# Reading a Lysine in a Greasy Strand Sheet

Start with a lysine. It sits on a strand of the target, a positive charge with phenylalanine and other greasy side chains nearby. What should a binder bring to a place like that? The target is a nuclear transport factor 2 family protein from Gemmatimonadota, and the binder is a 65-residue miniprotein. Every structure and every change in binding discussed here was computed, not measured.

Target sequence: MSLHRRKSWLFASALLLAAPLPAQVGAGLRDAEREIRRLRASSNAAIARHDTAGIAAILAPNAVVVTSASAQIVGRETNARSFADHFRDRPDVTYERTPAEVRVFAPWRMASEQGRWTGSWTDADGKLSIGGLYFAKWRQLEGRWLVESETYVPDRCTGGRYCEVVP

Starting design: MKKYKLKTVKDIAEALQKVAIETYEVIEGVSSDPDDFDLDNPKDRKFQELWEDNDYLIEELRKRS

Modelled complex:
Amino acid sequence: MSLHRRKSWLFASALLLAAPLPAQVGAGLRDAEREIRRLRASSNAAIARHDTAGIAAILAPNAVVVTSASAQIVGRETNARSFADHFRDRPDVTYERTPAEVRVFAPWRMASEQGRWTGSWTDADGKLSIGGLYFAKWRQLEGRWLVESETYVPDRCTGGRYCEVVP
Amino acid sequence: MKKYKLKTVKDIAEALQKVAIETYEVIEGVSSDPDDFDLDNPKDRKFQELWEDNDYLIEELRKRS
Repeated sequence: MSLHRRKSWLFASALLLAAPLPAQVGAGLRDAEREIRRLRASSNAAIARHDTAGIAAILAPNAVVVTSASAQIVGRETNARSFADHFRDRPDVTYERTPAEVRVFAPWRMASEQGRWTGSWTDADGKLSIGGLYFAKWRQLEGRWLVESETYVPDRCTGGRYCEVVP
Repeated sequence: MKKYKLKTVKDIAEALQKVAIETYEVIEGVSSDPDDFDLDNPKDRKFQELWEDNDYLIEELRKRS
């Protein structure tokens, strides 16, 4: 009379194979966080060199960037061209993003990154500095962590007429 | 979508900026493992709402590009 219970147990056994061990989950999350922080640092270095290929390297193909001026840039290639234009128009421009929190959501193959950003360049009125908060979503695609979206919020601006019109 | 007025691309961009600020304000109180999210924890509930709102708003930008 227990043959049917064996077959039912076998169907339930397939559901039990999905759970990883807690220690292996914790190590994988720390590895993913370290990789994301490394990729952000690589992007900061690429920006400092005005290396648009290096900037694009961490972006997903469909990446969306919302700028601090509430503009939007859709697509990796469009984002690379936007940086190239900024580097041409403002030869001393720099941007830096400093992560405060990186959180990995392993079941979703996604992560959040938030922190503070700075930008600076020189225009006719002298050197200006802008900065604020940012939020980024990362997605793991084909074994690689890539930025899927970034949103930049200004909370300070000093040093020029640009700062009089930026919220 | 219930609290967002999305007539222009600028409206969507500004909504995303507000979501980013609100996410920054709650993240320290959010559970570290999404499998442990508890909808009775107001920070977990708010973070999940903000995450979903961000996804919605990003997709609206893609549709209009």

The lysine is the target's Lys137. In the starting design, binder Asp55 forms a salt bridge with it, Asn54 hydrogen-bonds to it, and Trp51 packs over it and over Phe105, Trp108 and Phe135. These three sit on the binder's second helix. The first helix runs along other strands, with Gln17 near Ser70 and Val153, and a loop joins the two helices.

Each round changes the best design so far, and a change is carried forward only if binding is predicted to improve.

## The first helix and the start of the loop

Can I order Val9 to Ile without worrying about losing binding?

Result: No, binding likely drops, and by a large margin. On the first helix, Val9 packs against the target's Gln72, and so does Ile9. The one listed loss is elsewhere, between binder Trp51 and target Phe135. The added bulk may disturb the fit, but the contacts don't settle it.

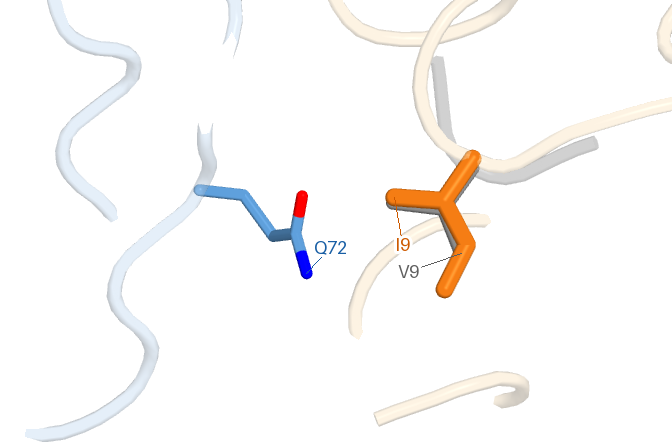
Val9 to Ile beside target Gln72, with the old side chain gray, the new one orange and the target blue. The close-ups each come from a single predicted structure, whose polar contacts are dashed; a bond that most other predictions lack is treated as absent in the text.

Now the loop: what does Ser32 to Pro do to affinity for the target?

Result: Lowers it, by a large predicted margin. Ser32 only grazes target Arg103, so little contact was at stake. The model gives no dependable placement for Pro32. Proline is rigid, which may not suit the loop here.

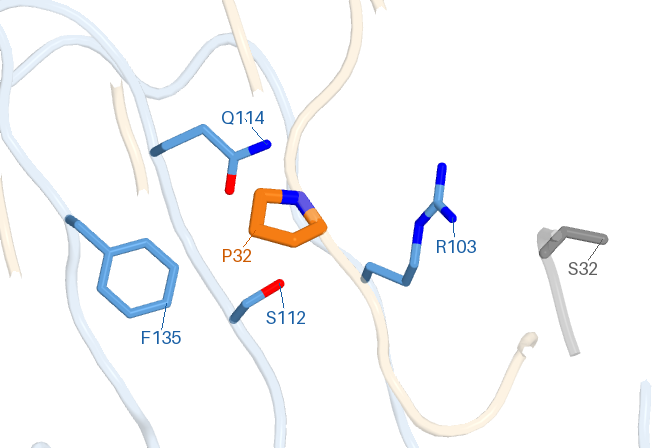
Ser32 to Pro, laid onto the earlier design's pose, near target Arg103, Ser112, Gln114 and Phe135.

Gain, loss or no change from Leu16 to Phe, Gln17 to Met, Tyr24 to Phe and Pro34 to Glu together?

Result: Loss, and a large one by prediction. Gln17's side chain had hydrogen-bonded to Ser70 and to the backbone of Thr67 and Tyr152; Met17 keeps only packing on Val153. Glu34 trades Phe105 and Trp108 for Pro107. Phe16 adds Thr151, and Phe24 gives up Gly115. The lost hydrogen bonds probably hurt, but four changes came together and none can be blamed alone.

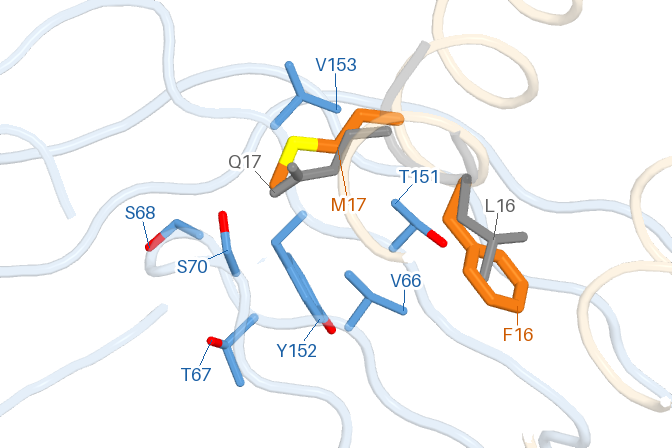
Leu16 to Phe and Gln17 to Met, near target Val66, Thr67, Ser68, Ser70, Thr151, Tyr152 and Val153.

Which better describes the Gln17 to Thr variant: a stronger binder than the best design so far, or a weaker one?

Result: A weaker one, by a wide predicted margin. This time position 17 changes alone. Thr17 touches only Val153, and all of Gln17's hydrogen bonds are gone. Threonine is polar too, but it is shorter, and probably can't reach the same partners.

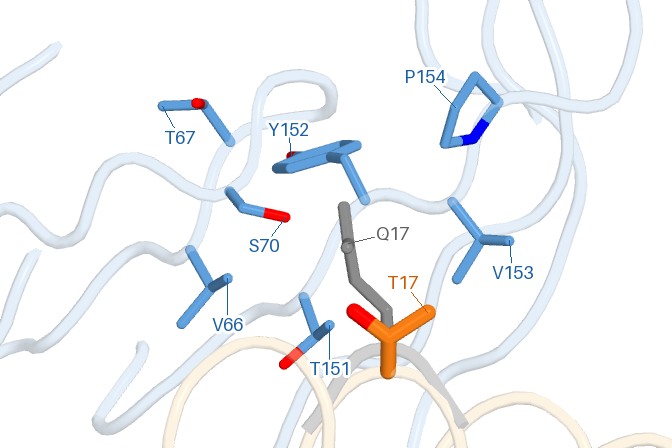
Gln17 to Thr, near target Val66, Thr67, Ser70, Thr151, Tyr152, Val153 and Pro154.

## The second helix and its neighbors

Can I order Pro34 to Ala, Phe47 to Gln, Asp55 to Leu and Leu61 to Asn as a set?

Result: No, binding likely drops sharply. Pro34, in the loop, and Phe47 both pack on target Phe105; Asp55 pairs with Lys137, and Leu61 rests on Gln72. The model settles on no clear arrangement for the replacements. Leucine has no charge to offer Lys137, a likely cost, though the set doesn't separate the four.

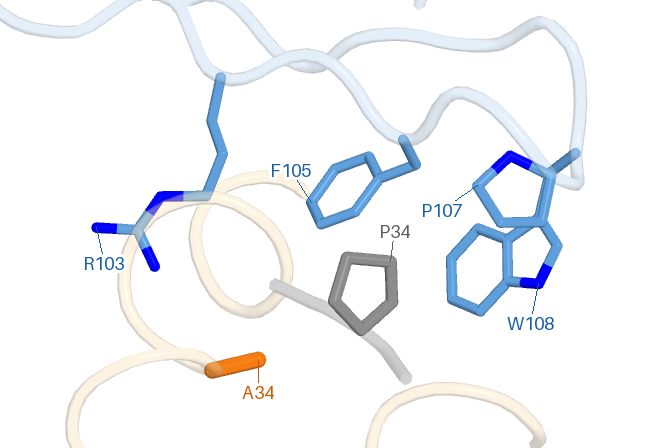
Pro34 to Ala, laid onto the earlier design's pose, near target Arg103, Phe105, Pro107 and Trp108.

Tell me what Trp51 to Ala does to affinity for the target.

Result: Lowers it, and the predicted drop is large. Trp51 covers Phe105, Trp108, Met110, Ser112, Phe135 and Lys137, and its backbone hydrogen-bonds to Lys137. Ala51 holds no lasting contact with the target. Alanine is simply too small, it seems, to fill the space of that broad aromatic ring.

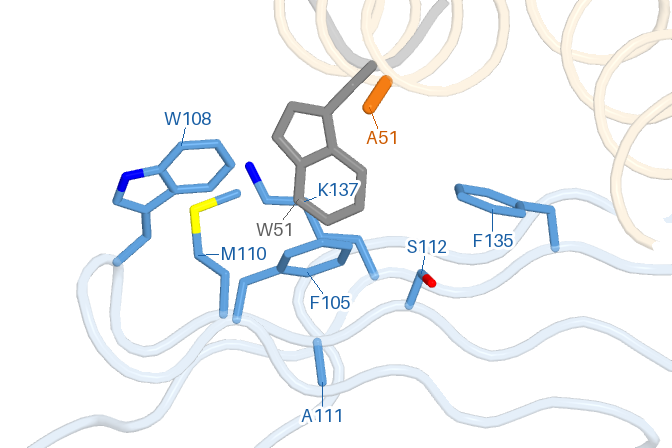
Trp51 to Ala, near target Phe105, Trp108, Met110, Ala111, Ser112, Phe135 and Lys137.

Gain, loss or no change from Ile21 to Asn, Ile27 to Arg, Val30 to Ile and Ile58 to Leu?

Result: Loss, again large in the prediction. Ile21 packs on Val153, and Ile58 on Val64 and Ser149. Ile27 and Val30 each hydrogen-bond through their backbone to target Arg103. None of the new side chains gets a trustworthy position. Arg27 would bring a positive charge toward another one, Arg103, which may count against it, but the round can't isolate that.

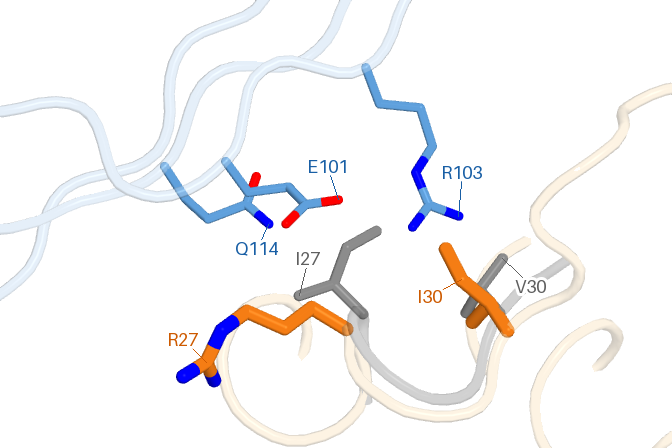
Ile27 to Arg and Val30 to Ile, laid onto the earlier design's pose, near target Glu101, Arg103 and Gln114.

Is the Phe47 to Ile variant a stronger binder than the best design so far, or a weaker one?

Result: A weaker one, by a large predicted margin. Phe47 stacks its bulk against target Phe105, and Ile47 finds no stable partner. Isoleucine is greasy but not aromatic, so greasiness alone is apparently not enough. Nearby, Asn54 swaps Lys137 for Ser149, and Asp55 comes close to Glu148, a like charge.

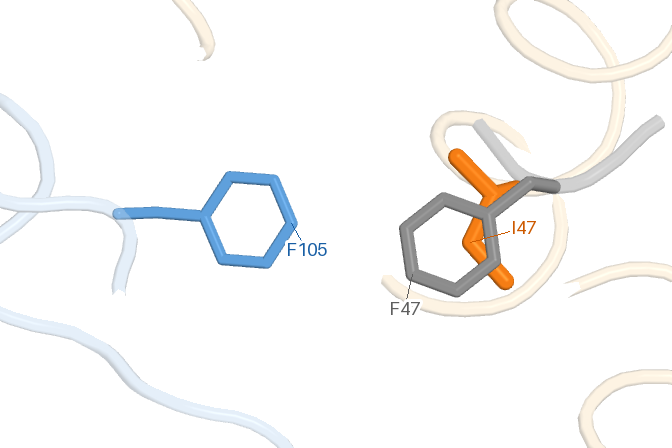
Phe47 to Ile, near target Phe105.

## Gln17 and its strands

Can I order Gln17 to Trp, then, without losing binding?

Result: No, binding likely drops by a wide margin. Trp17 keeps the hydrogen bonds to the backbone of Thr67 and Tyr152 and adds packing on Ser68, Pro154 and Pro167. It loses the bond to Ser70 and the contact with Val66. More contact is not better here, perhaps because the larger side chain strains the fit.

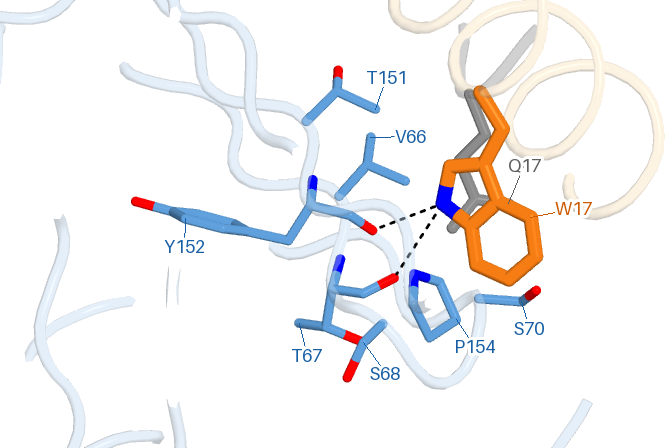
Gln17 to Trp, near target Val66, Thr67, Ser68, Ser70, Thr151, Tyr152 and Pro154.

And Gln17 to Met, this time alone: what does it do to affinity?

Result: Lowers it, with a large drop expected. Met17 still packs on Ser70, Thr151 and Val153, and gains Ser68, but makes no hydrogen bonds. Methionine is close to glutamine in size, so the missing polar end is the likely problem.

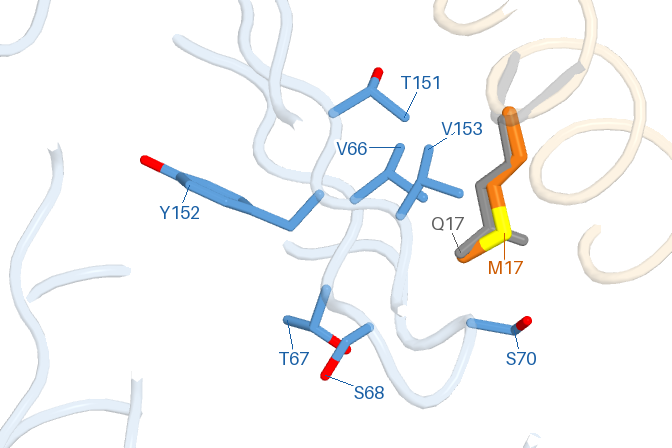
Gln17 to Met, near target Val66, Thr67, Ser68, Ser70, Thr151, Tyr152 and Val153.

## Both helices at once

Gain, loss or no change from Ala13 to Lys, Tyr24 to Asn, Asp55 to Trp and Arg62 to Phe?

Result: Loss, and a large one as modelled. Ala13 packs on Ser70, Tyr24 on Gln114, Gly115 and Leu133. Arg62's side chain hydrogen-bonds to the backbone of the target's Asn62. With the new residues unplaced, their contacts explain nothing directly. Still, Trp55 can't form Asp55's salt bridge, and Phe62 can't make Arg62's hydrogen bond, which plausibly contributes.

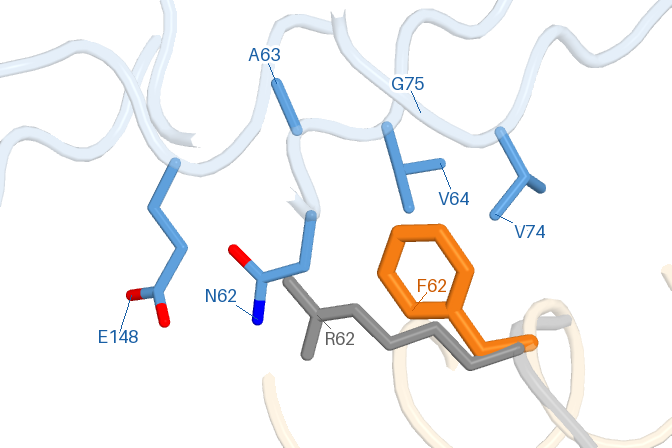
Arg62 to Phe, laid onto the earlier design's pose, near target Asn62, Ala63, Val64, Val74, Gly75 and Glu148.

Tyr24 to Thr, Ser31 to Trp, Phe47 to Met and Ser65 to Trp: a stronger binder, or a weaker one?

Result: A weaker one, by a large predicted margin. Ser31 barely meets Arg103, and Ser65 packs on Val74; Tyr24 and Phe47 have more to lose. Met47 lacks the aromatic ring that faced Phe105, a possible factor, but the model places none of the four reliably.

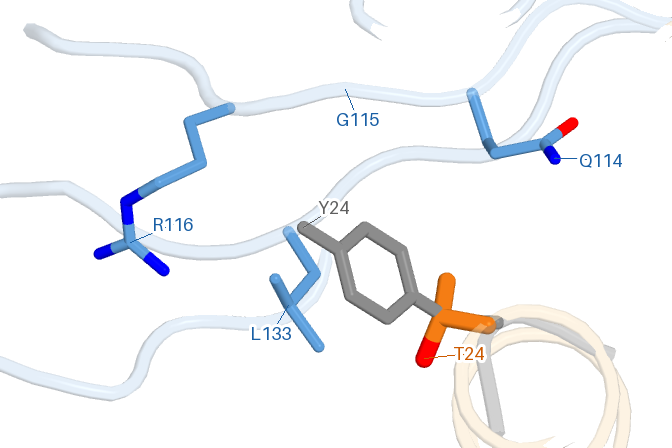
Tyr24 to Thr, laid onto the earlier design's pose, near target Gln114, Gly115, Arg116 and Leu133.

Can I order Ala20 to Tyr, Ile21 to Lys, Ile27 to Trp and Trp51 to Gln?

Result: No, binding likely drops a great deal. Ala20 packs on Thr151, Ile21 on Val153, and Trp51 on its broad patch. No replacement has a pose to rely on. Lys21 would put a charge beside a greasy valine, which may be part of the cost; the effects remain tangled.

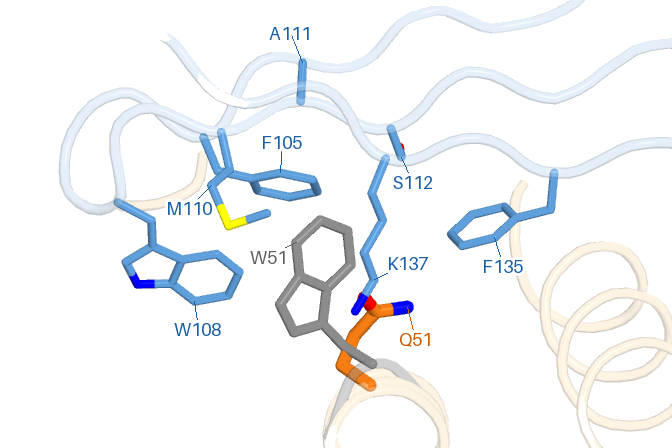
Trp51 to Gln, laid onto the earlier design's pose, near target Phe105, Trp108, Met110, Ala111, Ser112, Phe135 and Lys137.

Tell me what Ala20 to Phe, Val30 to Trp, Ser32 to Asp and Trp51 to Ser do to affinity.

Result: They lower it, by a large margin in the prediction. Again the variant's contacts can't be read with confidence. Serine is far smaller than tryptophan and would probably leave the Phe105 and Lys137 patch uncovered, though three other changes share the round.

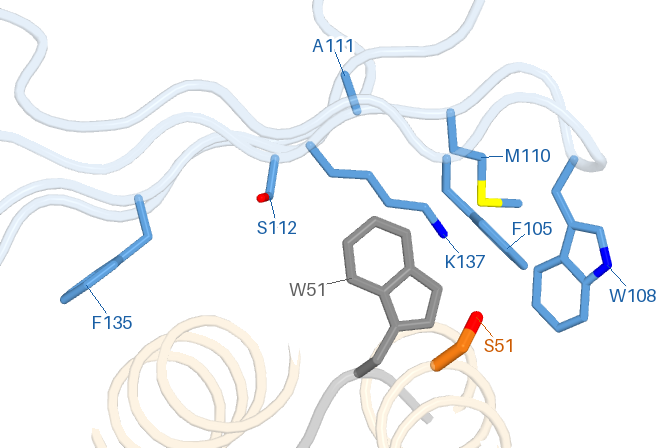
Trp51 to Ser, near target Phe105, Trp108, Met110, Ala111, Ser112, Phe135 and Lys137.

## From Phe105 to Phe135

Gain, loss or no change from Phe47 to Val?

Result: Loss, predicted to be large. Val47 has no well-defined pose. Like isoleucine, valine is greasy but smaller than phenylalanine and not aromatic, a fair guess at why it fails to replace Phe47 against Phe105.

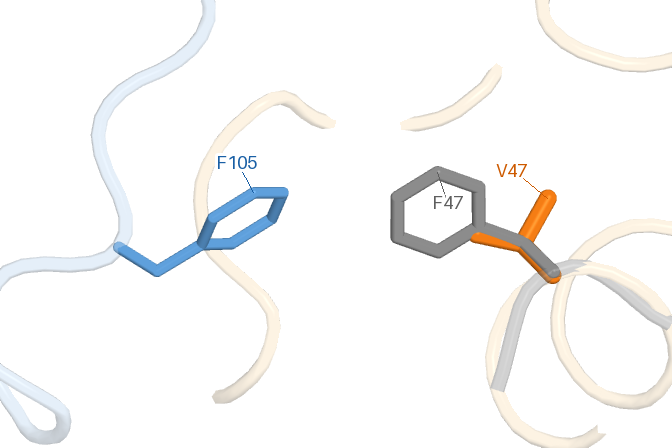
Phe47 to Val, laid onto the earlier design's pose, near target Phe105.

Which better describes the Thr23 to Leu variant: a stronger binder, or a weaker one?

Result: A stronger binder, by prediction, and Leu23 is carried forward. On the first helix, Thr23 already packed on target Phe135, and Leu23 still does. Leucine is greasier, which probably suits that aromatic neighbor better. Ile21 also gains Leu133. The change isn't free: Ile27 loses its packing on Arg103, and Asp55 comes near Glu148.

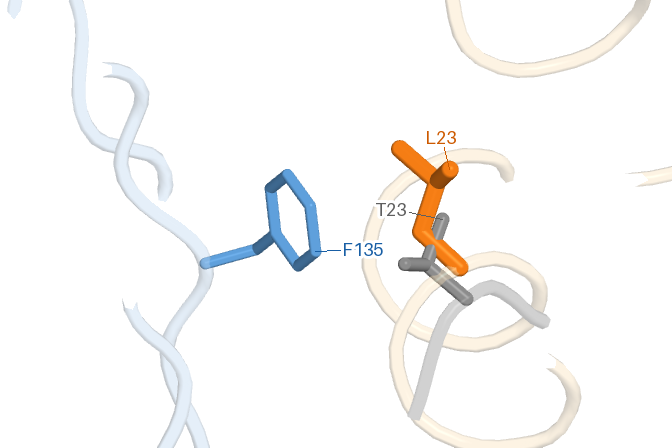
Thr23 to Leu, near target Phe135.

## The first helix and the loop together

With Leu23 in place, can I order Glu14 to Asp, Gln17 to Glu, Ala20 to Thr and Tyr24 to Phe?

Result: No, binding likely drops, plainly though not as far as in the earlier losses. Thr20 now reaches Tyr134, Phe135 and Val153, and Phe24 keeps all of Tyr24's contacts. Glu17, however, holds only Val153 and none of Gln17's hydrogen bonds. That loss is a likely cause, not an isolated one. Glu14 had little contact to lose.

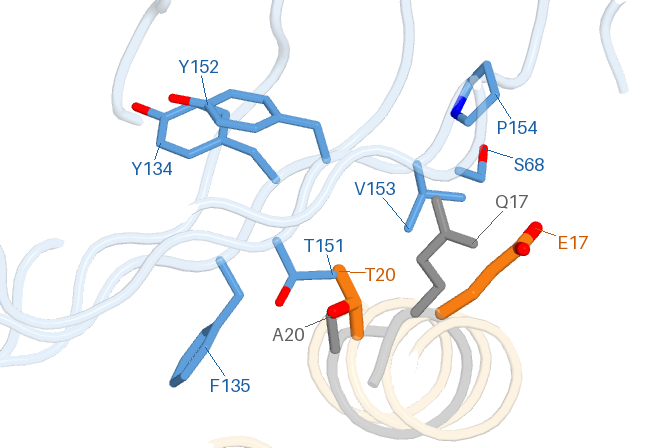
Gln17 to Glu and Ala20 to Thr, near target Ser68, Tyr134, Phe135, Thr151, Tyr152, Val153 and Pro154.

What do Tyr24 to Asp, Ser32 to Pro, Asp35 to Ile and Gln48 to Leu do to affinity?

Result: They raise it, by prediction, and all four are carried forward. Asp24 keeps only Leu133 of Tyr24's contacts. Ile35, in the loop, now packs on Val25 and Leu29, where Asp35 had only grazed Pro107. Leu48 skims Phe105 and Trp108, and Pro32 lies near Val102 and Arg103. Greasy Ile35 meeting greasy partners is a plausible source of the gain, but the four are not separated.

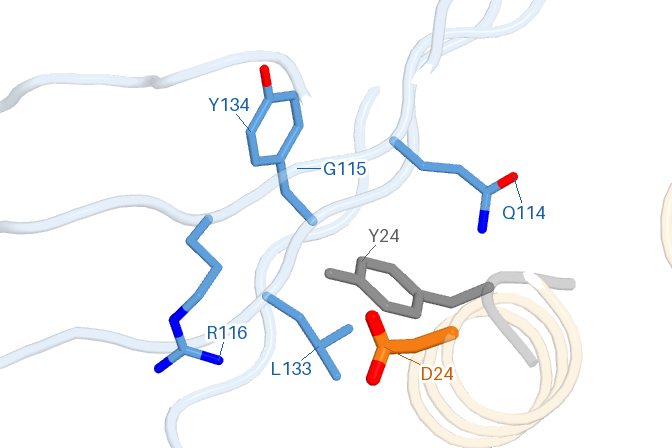
Tyr24 to Asp, near target Gln114, Gly115, Arg116, Leu133 and Tyr134.

## What this target wants from a binder

The best design overall carries Leu23, Asp24, Pro32, Ile35 and Leu48, and is predicted to bind far better than the starting design.

Final design: MKKYKLKTVKDIAEALQKVAIELDEVIEGVSPDPIDFDLDNPKDRKFLELWEDNDYLIEELRKRS

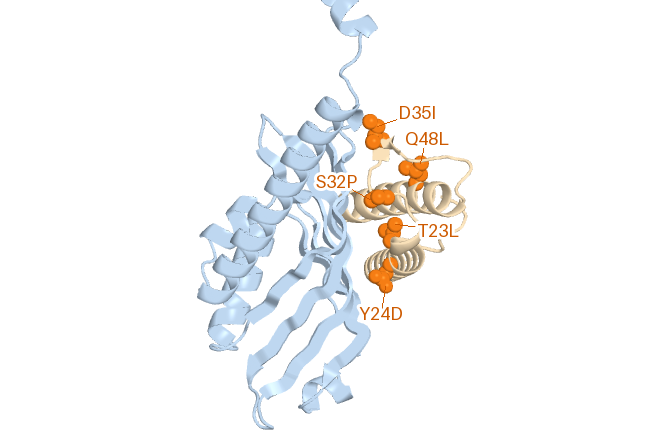
The whole final complex, with the target pale blue, the binder pale orange, and side chains that differ from the start as orange spheres.

So what do the predictions favor? Over Phe105, Trp108 and Lys137, large aromatics: keep Trp51 and Phe47. Alanine at 51, and isoleucine or valine at 47, each cost a great deal on their own. Near Ser70 and the backbone of Thr67 and Tyr152, keep Gln17, which is polar and the right length. Threonine, methionine and tryptophan each fail there alone, and glutamate falls short in a group.

Facing Phe135, a greasy Leu23 is favored over threonine. Beside Val25 and Leu29, a greasy Ile35 looks promising, though it was tested only in company. For Lys137, keeping the acid at Asp55 seems wise, since leucine and tryptophan there appeared only in losing groups.

What should be avoided? Swapping Val9 for isoleucine, even though it looks mild. Treat Ser32 to Pro with care: alone in the starting design it is predicted to hurt, yet it belongs to the later winning set, so its effect may depend on its surroundings. Tyr24 is open too, because its replacements were only ever tested in groups, some losing and one winning.